The binder covers a patch of HsaB, the reductase subunit of a flavin-dependent monooxygenase from Mycobacteriales, where strands, loops and helices meet. This surface mixes aromatic side chains, exposed backbone and several arginines. Every structure and outcome here comes from computational prediction, and none from the bench.

Target sequence: MTTALWTPEHPQTTGETSPSTFHPRVDPATIRRAMSRVPTSVAVVTASLDGEPVGMTIGSLTSVSLDPPLVAFFVFSGSSTFAQLRRCEQFCINVLAEDQAEICHGFARRDGGKFELGEWKHHEGVPRIANAVATVLCERESVFEAGDHLGMLGRVTDIEFSDNRPLLYYRGQTSQLHNRDL

The starting design is a 64-residue minibinder: SSFNFNVDPDDRDEVLFFLWLLMFQGDDPEEILENLEELLEKVKDEELKERIRKFIKIVKQEMQ

Here is the predicted structure of the unmutated complex.
Amino acid sequence: MTTALWTPEHPQTTGETSPSTFHPRVDPATIRRAMSRVPTSVAVVTASLDGEPVGMTIGSLTSVSLDPPLVAFFVFSGSSTFAQLRRCEQFCINVLAEDQAEICHGFARRDGGKFELGEWKHHEGVPRIANAVATVLCERESVFEAGDHLGMLGRVTDIEFSDNRPLLYYRGQTSQLHNRDL
Amino acid sequence: SSFNFNVDPDDRDEVLFFLWLLMFQGDDPEEILENLEELLEKVKDEELKERIRKFIKIVKQEMQ
């Protein structure tokens, strides 16, 4: 509620000079609202821990460097699957195609036979999904704190890719590209 | 829900991913709030509940 500070009289508008642009202070509500307008790719990060496959869905893959070849992704702190993944020296980032939404949803869970979804091949024991937009095999470069998230930096050692159209998250839903030209 | 996602409230990883989806990809604050409040009622893990309460506060501030 406005100040109890009184003015001697009704403040008069001295005239409109020009419309001012309002730049609110950046707070969690403002950044959330702004960033929700940015679509993201959908990927599943996979690895092998003690001979068992592990994997999880992410929406935060980004390129970092061409030389050395680096990529990164981020997850909320406290993920039990990520605690397993970060122990692995190698992992694969499987960038999902538009028809792989079931994989996206299945790998958001901790368990429940998620590797029975999709068709998997292996590269040095690391699961690698068929028919993805891309599969990016990595060695773990580092894990670091990023506010309420953890980041993982991967050094790319092998890539397979296709012309398949990507699965996207946009406005809380899986989505597809409308335009093919790029 | 409009988020196209049935969440098992006992699966910590699925809850965390759904929270990411709501907070980073959600558009309508009223819909986000409804999902957060429903999730808060179902989740038993106290650490997750505290995060959900924090996010509810953020979304309510957005709605002012």

Each candidate adds mutations to the parent, the best design so far.

## Candidate 1

Q: What happens with F17Y in the binder's first helix and F55V in its third?

A: Predicted affinity is far lower. In the parent, F17 rests against target T57, A108 and Y169, and F55 against target F76. The candidate cannot be placed reliably, so its contacts are unknown. The added hydroxyl may lack a partner, or valine may be too short to reach F76.

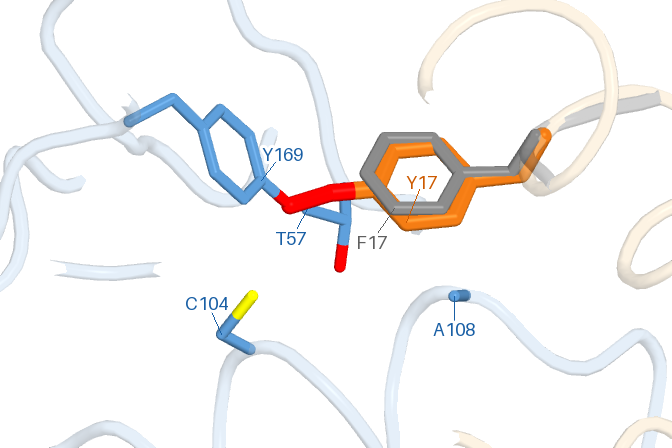
F17Y near target T57, C104, A108 and Y169, with the old side chain gray, the new one orange and target residues blue. Throughout, dashed lines are the polar contacts of just the one model drawn; the text follows the consensus of the predictions, so the two can differ.

## Candidate 2

Q: How do D13Y and F24I, both in the first helix, affect the binder?

A: They are predicted to weaken binding sharply. Binder D13 hydrogen-bonds to target S79, S80 and T81, while F24 lies against target F76 and H149. No dependable pose emerges. Tyrosine probably cannot replace a compact carboxylate among these hydroxyls and backbone groups, though the ring lost at 24 could also matter.

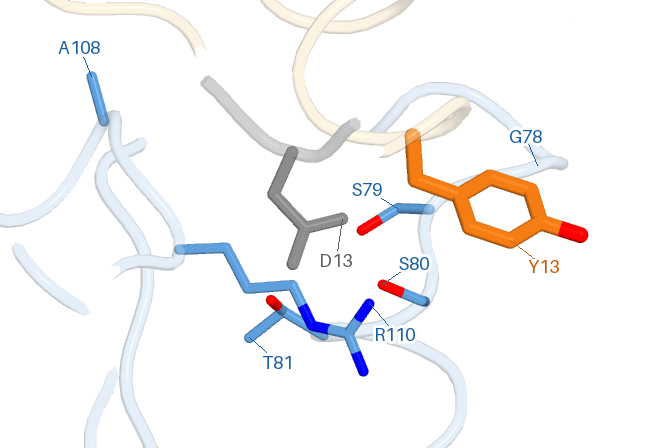
D13Y beside target S79, S80, T81 and R110.

## Candidate 3

Q: What about S2I near the binder's N-terminus, with E14N in the first helix?

A: This pair is predicted to strengthen binding. Binder E14 only leaned on target R109. N14 keeps that contact and adds hydrogen bonds to the backbone of target A108, which a short amide seems suited to reach. I2, like the serine before it, only grazes target G172. Position 14 offers the clearer explanation, but neither mutation is tested alone. Both carry forward.

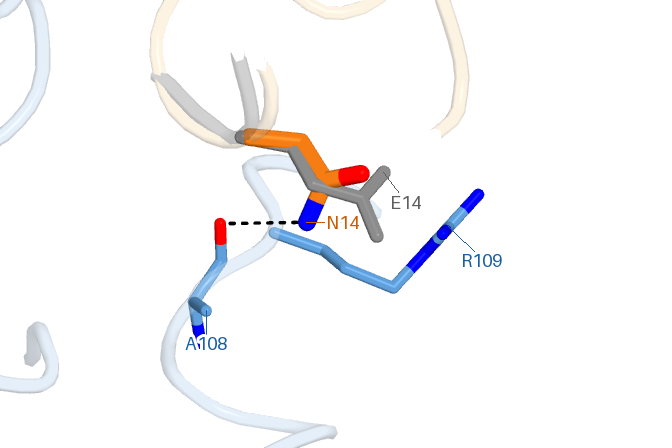
E14N with target A108 and R109.

## Candidate 4

Q: How does the new parent respond to L16Y in the first helix and F55L in the third?

A: Predicted affinity falls steeply. Binder L16 sat against target S79, and F55 against target F76. The new arrangement is too uncertain to read. Tyrosine may crowd the target's loop, or leucine may be a poor substitute for ring-to-ring packing.

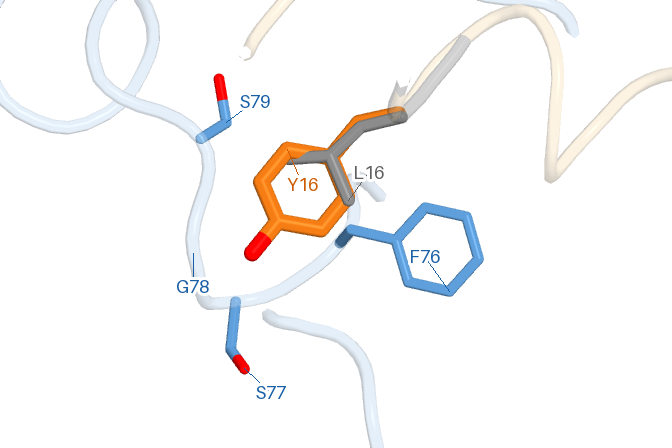
L16Y near target F76, S77, G78 and S79.

## Candidate 5

Q: What follows from F3Y and D11E, in the loop before the first helix?

A: They are predicted to diminish binding. Binder F3 packed against target Y169, G172 and Q173, whereas Y3 merely brushes G172. E11 still touches target R110 but loses the aspartate's salt bridge and hydrogen bond there. The charge is unchanged, so the extra length may misplace the carboxylate. The parent stays.

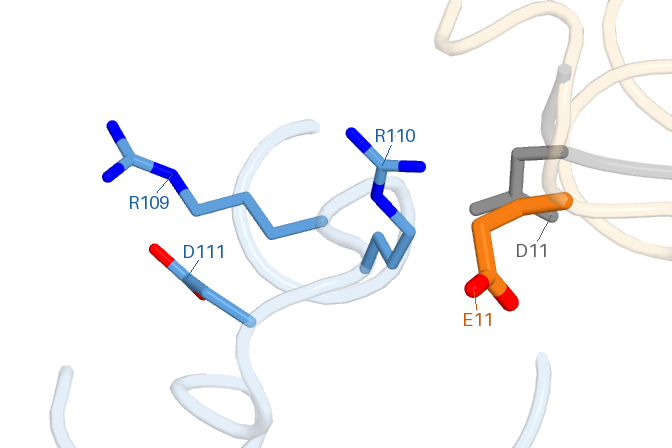
D11E beside target R109, R110 and D111.

## Candidate 6

Q: What do D13T in the first helix, D27W just after it and E62Y in the third helix do?

A: Predicted affinity is much lower. Three acids go at once: D13 hydrogen-bonded to target S80 and T81, D27 formed a salt bridge with target R171, and E62 formed one with target R32. Neutral replacements cannot keep those charge pairs, but without a trustworthy pose the cause remains open.

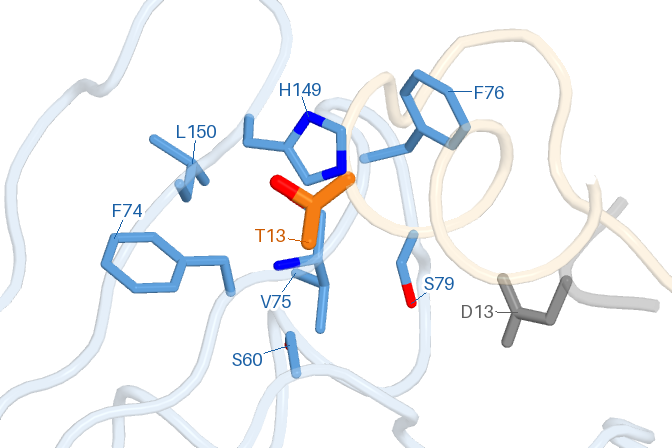
D13T, laid onto the parent's pose, near target S60, F76, S79 and H149.

## Candidate 7

Q: How do F3E and D11N in the opening loop fare alongside I58V in the third helix?

A: The trio is predicted to weaken binding greatly. Binder E3 has no lasting contact where phenylalanine covered target Y169, G172 and Q173. The uncharged N11 lets go of target R109 and R110. V58 still packs against target P28 and A29, so the loop mutations are the likelier cause.

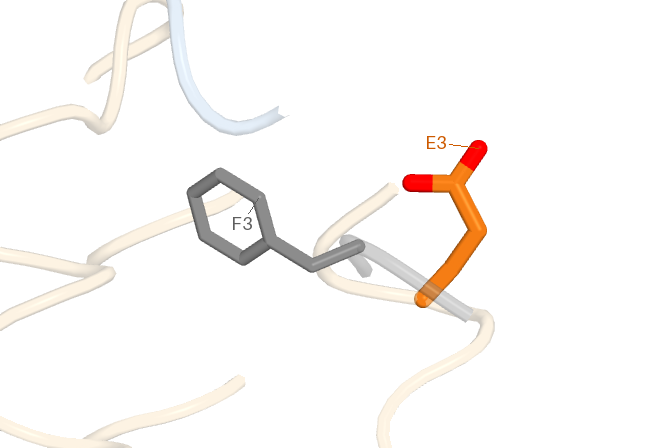
F3E, with the old binder laid onto the new pose and no target residue close enough to draw.

## Candidate 8

Q: What if W20Q and Q25W move a tryptophan along the first helix?

A: Predicted affinity is lower. Binder Q20 keeps target F76 and hydrogen-bonds to target H149, but loses target G59. W25 now reaches G59 and hydrogen-bonds to target T40, while binder F17 slips off target I58. The new bonds may not make up for removing a broad ring at 20.

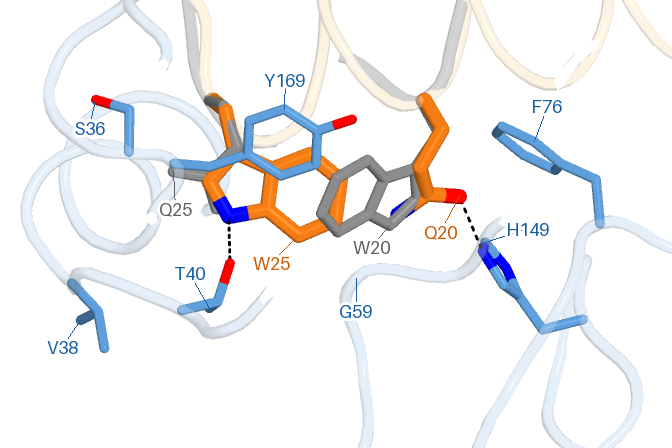
W20Q and Q25W among target T40, G59, F76, H149 and Y169.

## Candidate 9

Q: What comes of D11G in the opening loop, N14W in the first helix and I32F in the second?

A: They are predicted to diminish binding severely. Binder D11 and N14 held target R110 and A108 through hydrogen bonds, while I32 hardly met target R32. No reliable pose is found. Glycine has no side chain to offer, and tryptophan may be too bulky so near the target's backbone.

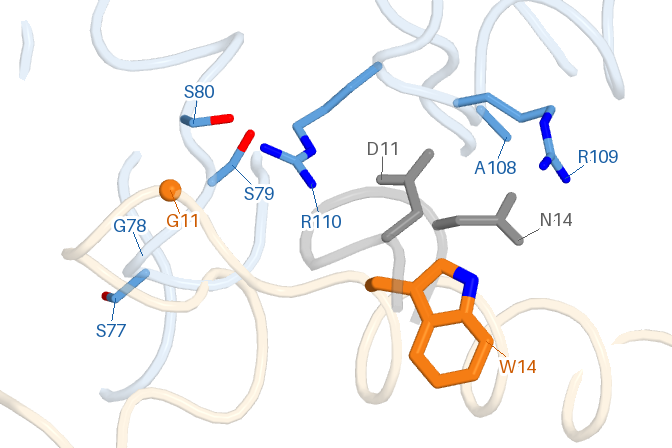
D11G and N14W, laid onto the parent's pose, near target S79, A108, R109 and R110.

## Candidate 10

Q: How do D11S and D13E, around the start of the first helix, perform?

A: Predicted affinity drops a long way. Binder S11 hydrogen-bonds to the backbone of target A108 but gives up the salt bridge to target R110. E13 still bonds to target S80 and T81, yet no longer touches R110. Weaker engagement of that arginine may contribute, though the contacts do not fully explain so large a fall.

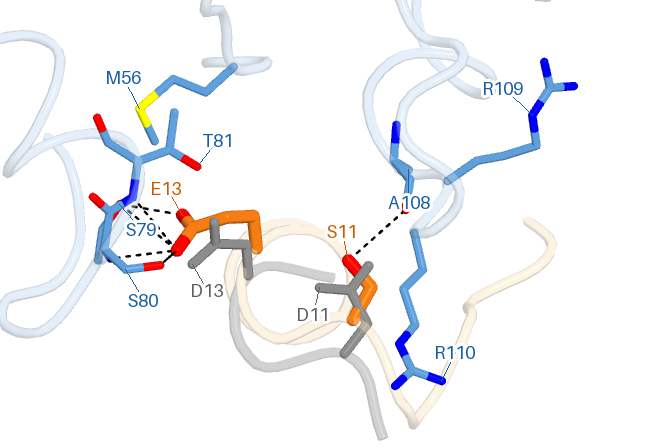
D11S and D13E with target S79, S80, T81, A108 and R110.

## Candidate 11

Q: What is the effect of F17W and Q25T, both in the first helix?

A: They are predicted to boost binding. Binder W17 keeps the phenylalanine's contacts with target T57, I58, A108 and Y169 and extends to target G59, suggesting room for a larger ring. T25 gives up packing on target T40 and Y169, but its backbone now bonds to target R171 as well as G172. Either may help, and both pass into the new parent.

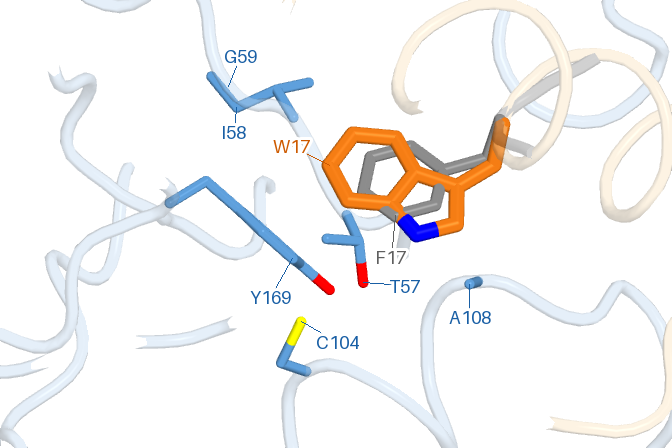
F17W against target T57, I58, G59, A108 and Y169.

## Candidate 12

Q: Where do L16E in the first helix and D27S in the following loop lead?

A: Predicted affinity is far lower. Binder E16 retains target F76 but loses S79, and binder R12 and D13 shed hydrogen bonds to target G78 and S80. S27 touches target R171 without a salt bridge. A charge beside the F76 ring is plausibly costly, although the two mutations cannot be separated.

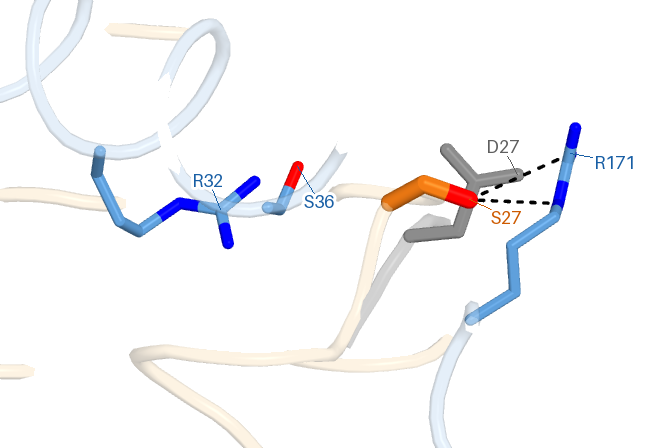
D27S near target R32, S36 and R171.

## Candidate 13

Q: What if L16E and D27S are joined by F24Y in the first helix?

A: This combination is predicted to weaken binding greatly relative to the parent. Binder E16 again loses target S79, and S27 lacks the charge pair with target R171. Y24 only skims target M35, S36 and H149, where phenylalanine packed on F76 and H149. The other two mutations already fared badly, so this says little about tyrosine itself.

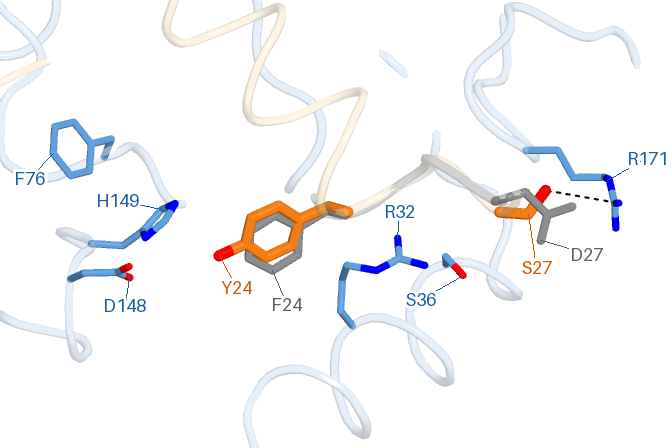
F24Y and D27S with target S36, F76, H149 and R171.

## Candidate 14

Q: How does F24Y do with E31K in the second helix and R51Y in the third?

A: Predicted affinity is higher. Binder Y24 keeps target H149 but leaves F76. Y51 packs against F76 and hydrogen-bonds to the backbone of target G78, replacing the arginine's bond to target S77. Tyrosine's ring and hydroxyl seem to suit this mixed surface. K31 stays clear of the target, while binder K54 gains a salt bridge with target D148. The credit cannot be divided, and all three carry forward.

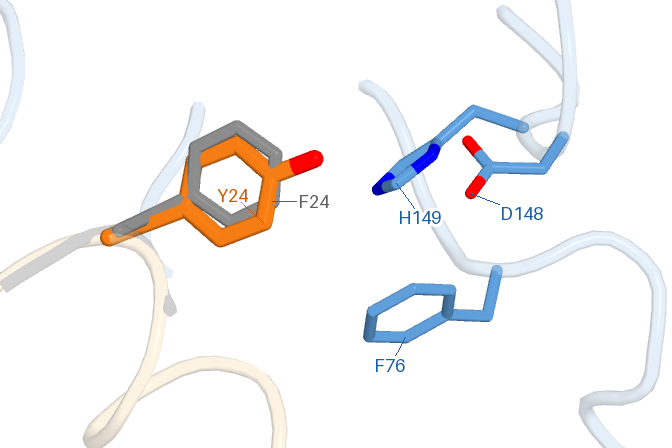
F24Y beside target F76, D148 and H149.

## Candidate 15

Q: What results from D11N, D13A and D27E, at the two ends of the first helix?

A: They are predicted to diminish binding drastically. In the parent, D11 bonds to target R110, D13 bonds to target S80 and T81, and D27 rests on target R171. The candidate has no convincing pose. Alanine cannot make the side-chain bonds at 13, which is one plausible cause.

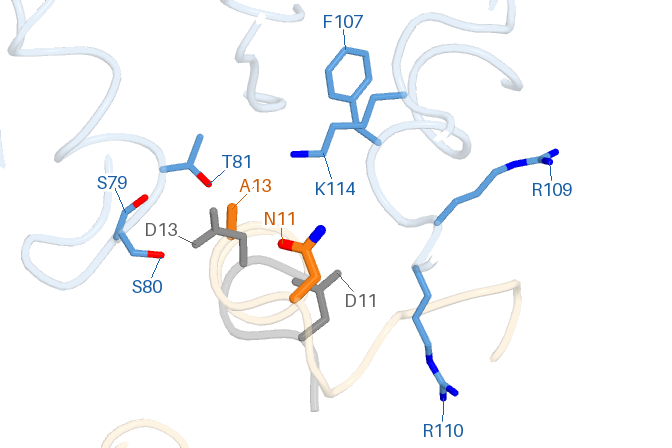
D11N and D13A near target S79, S80, T81 and R110.

## Candidate 16

Q: What happens with N14T in the first helix and Y51R in the third?

A: Predicted affinity is much lower. Binder T14 keeps a hydrogen bond to target A108 but loses the backbone-to-backbone bond and the contact with target R109. R51 returns to target S77, abandoning F76 and G78, and the salt bridge between binder K54 and target D148 disappears. This is consistent with asparagine and tyrosine fitting better, without isolating either.

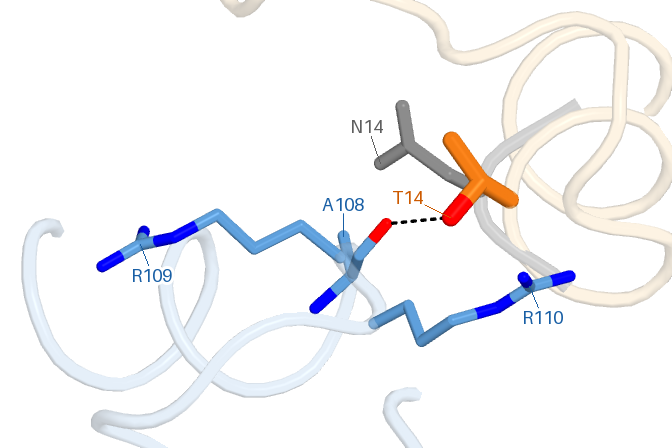
N14T with target A108, R109 and R110.

## What this target wants

The best design is candidate 14, which carries S2I, E14N, F17W, F24Y, Q25T, E31K and R51Y. Its interface is modelled with confidence, and its predicted affinity is far higher than the starting design's.

Final sequence: SIFNFNVDPDDRDNVLWFLWLLMYTGDDPEKILENLEELLEKVKDEELKEYIRKFIKIVKQEMQ

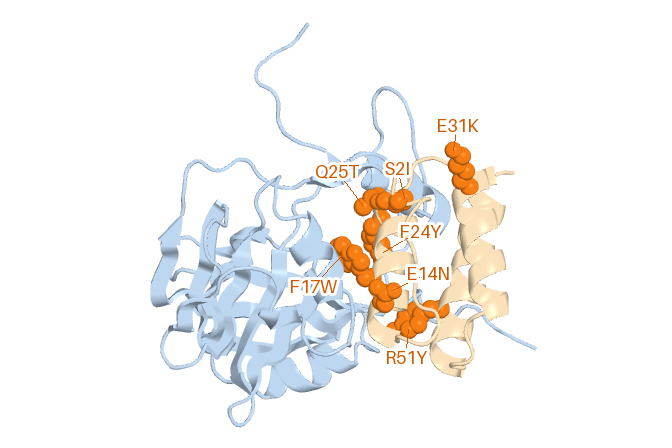
The final complex, with the target pale blue, the binder pale orange and side chains that differ from the start as orange spheres.

The predictions favor an aromatic core on the binder: W17 over target T57, I58, G59 and A108, with W20, Y51 and F55 joining the nonpolar L16 around target F76. Binder Y24 sits against target H149.

Beside that core, they favor short polar side chains: binder D13 at target S80 and T81, D11 at target R110, and N14 at target A108. At the edges, binder D27 and E62 face target R171 and R32, and K54 pairs with target D148.

The modelled results argue against replacing D11 or D13, even with glutamate, putting charge at 3 or 16, and removing the rings at 20 or 55. Because mutations always came in groups, these preferences remain inferences about each position.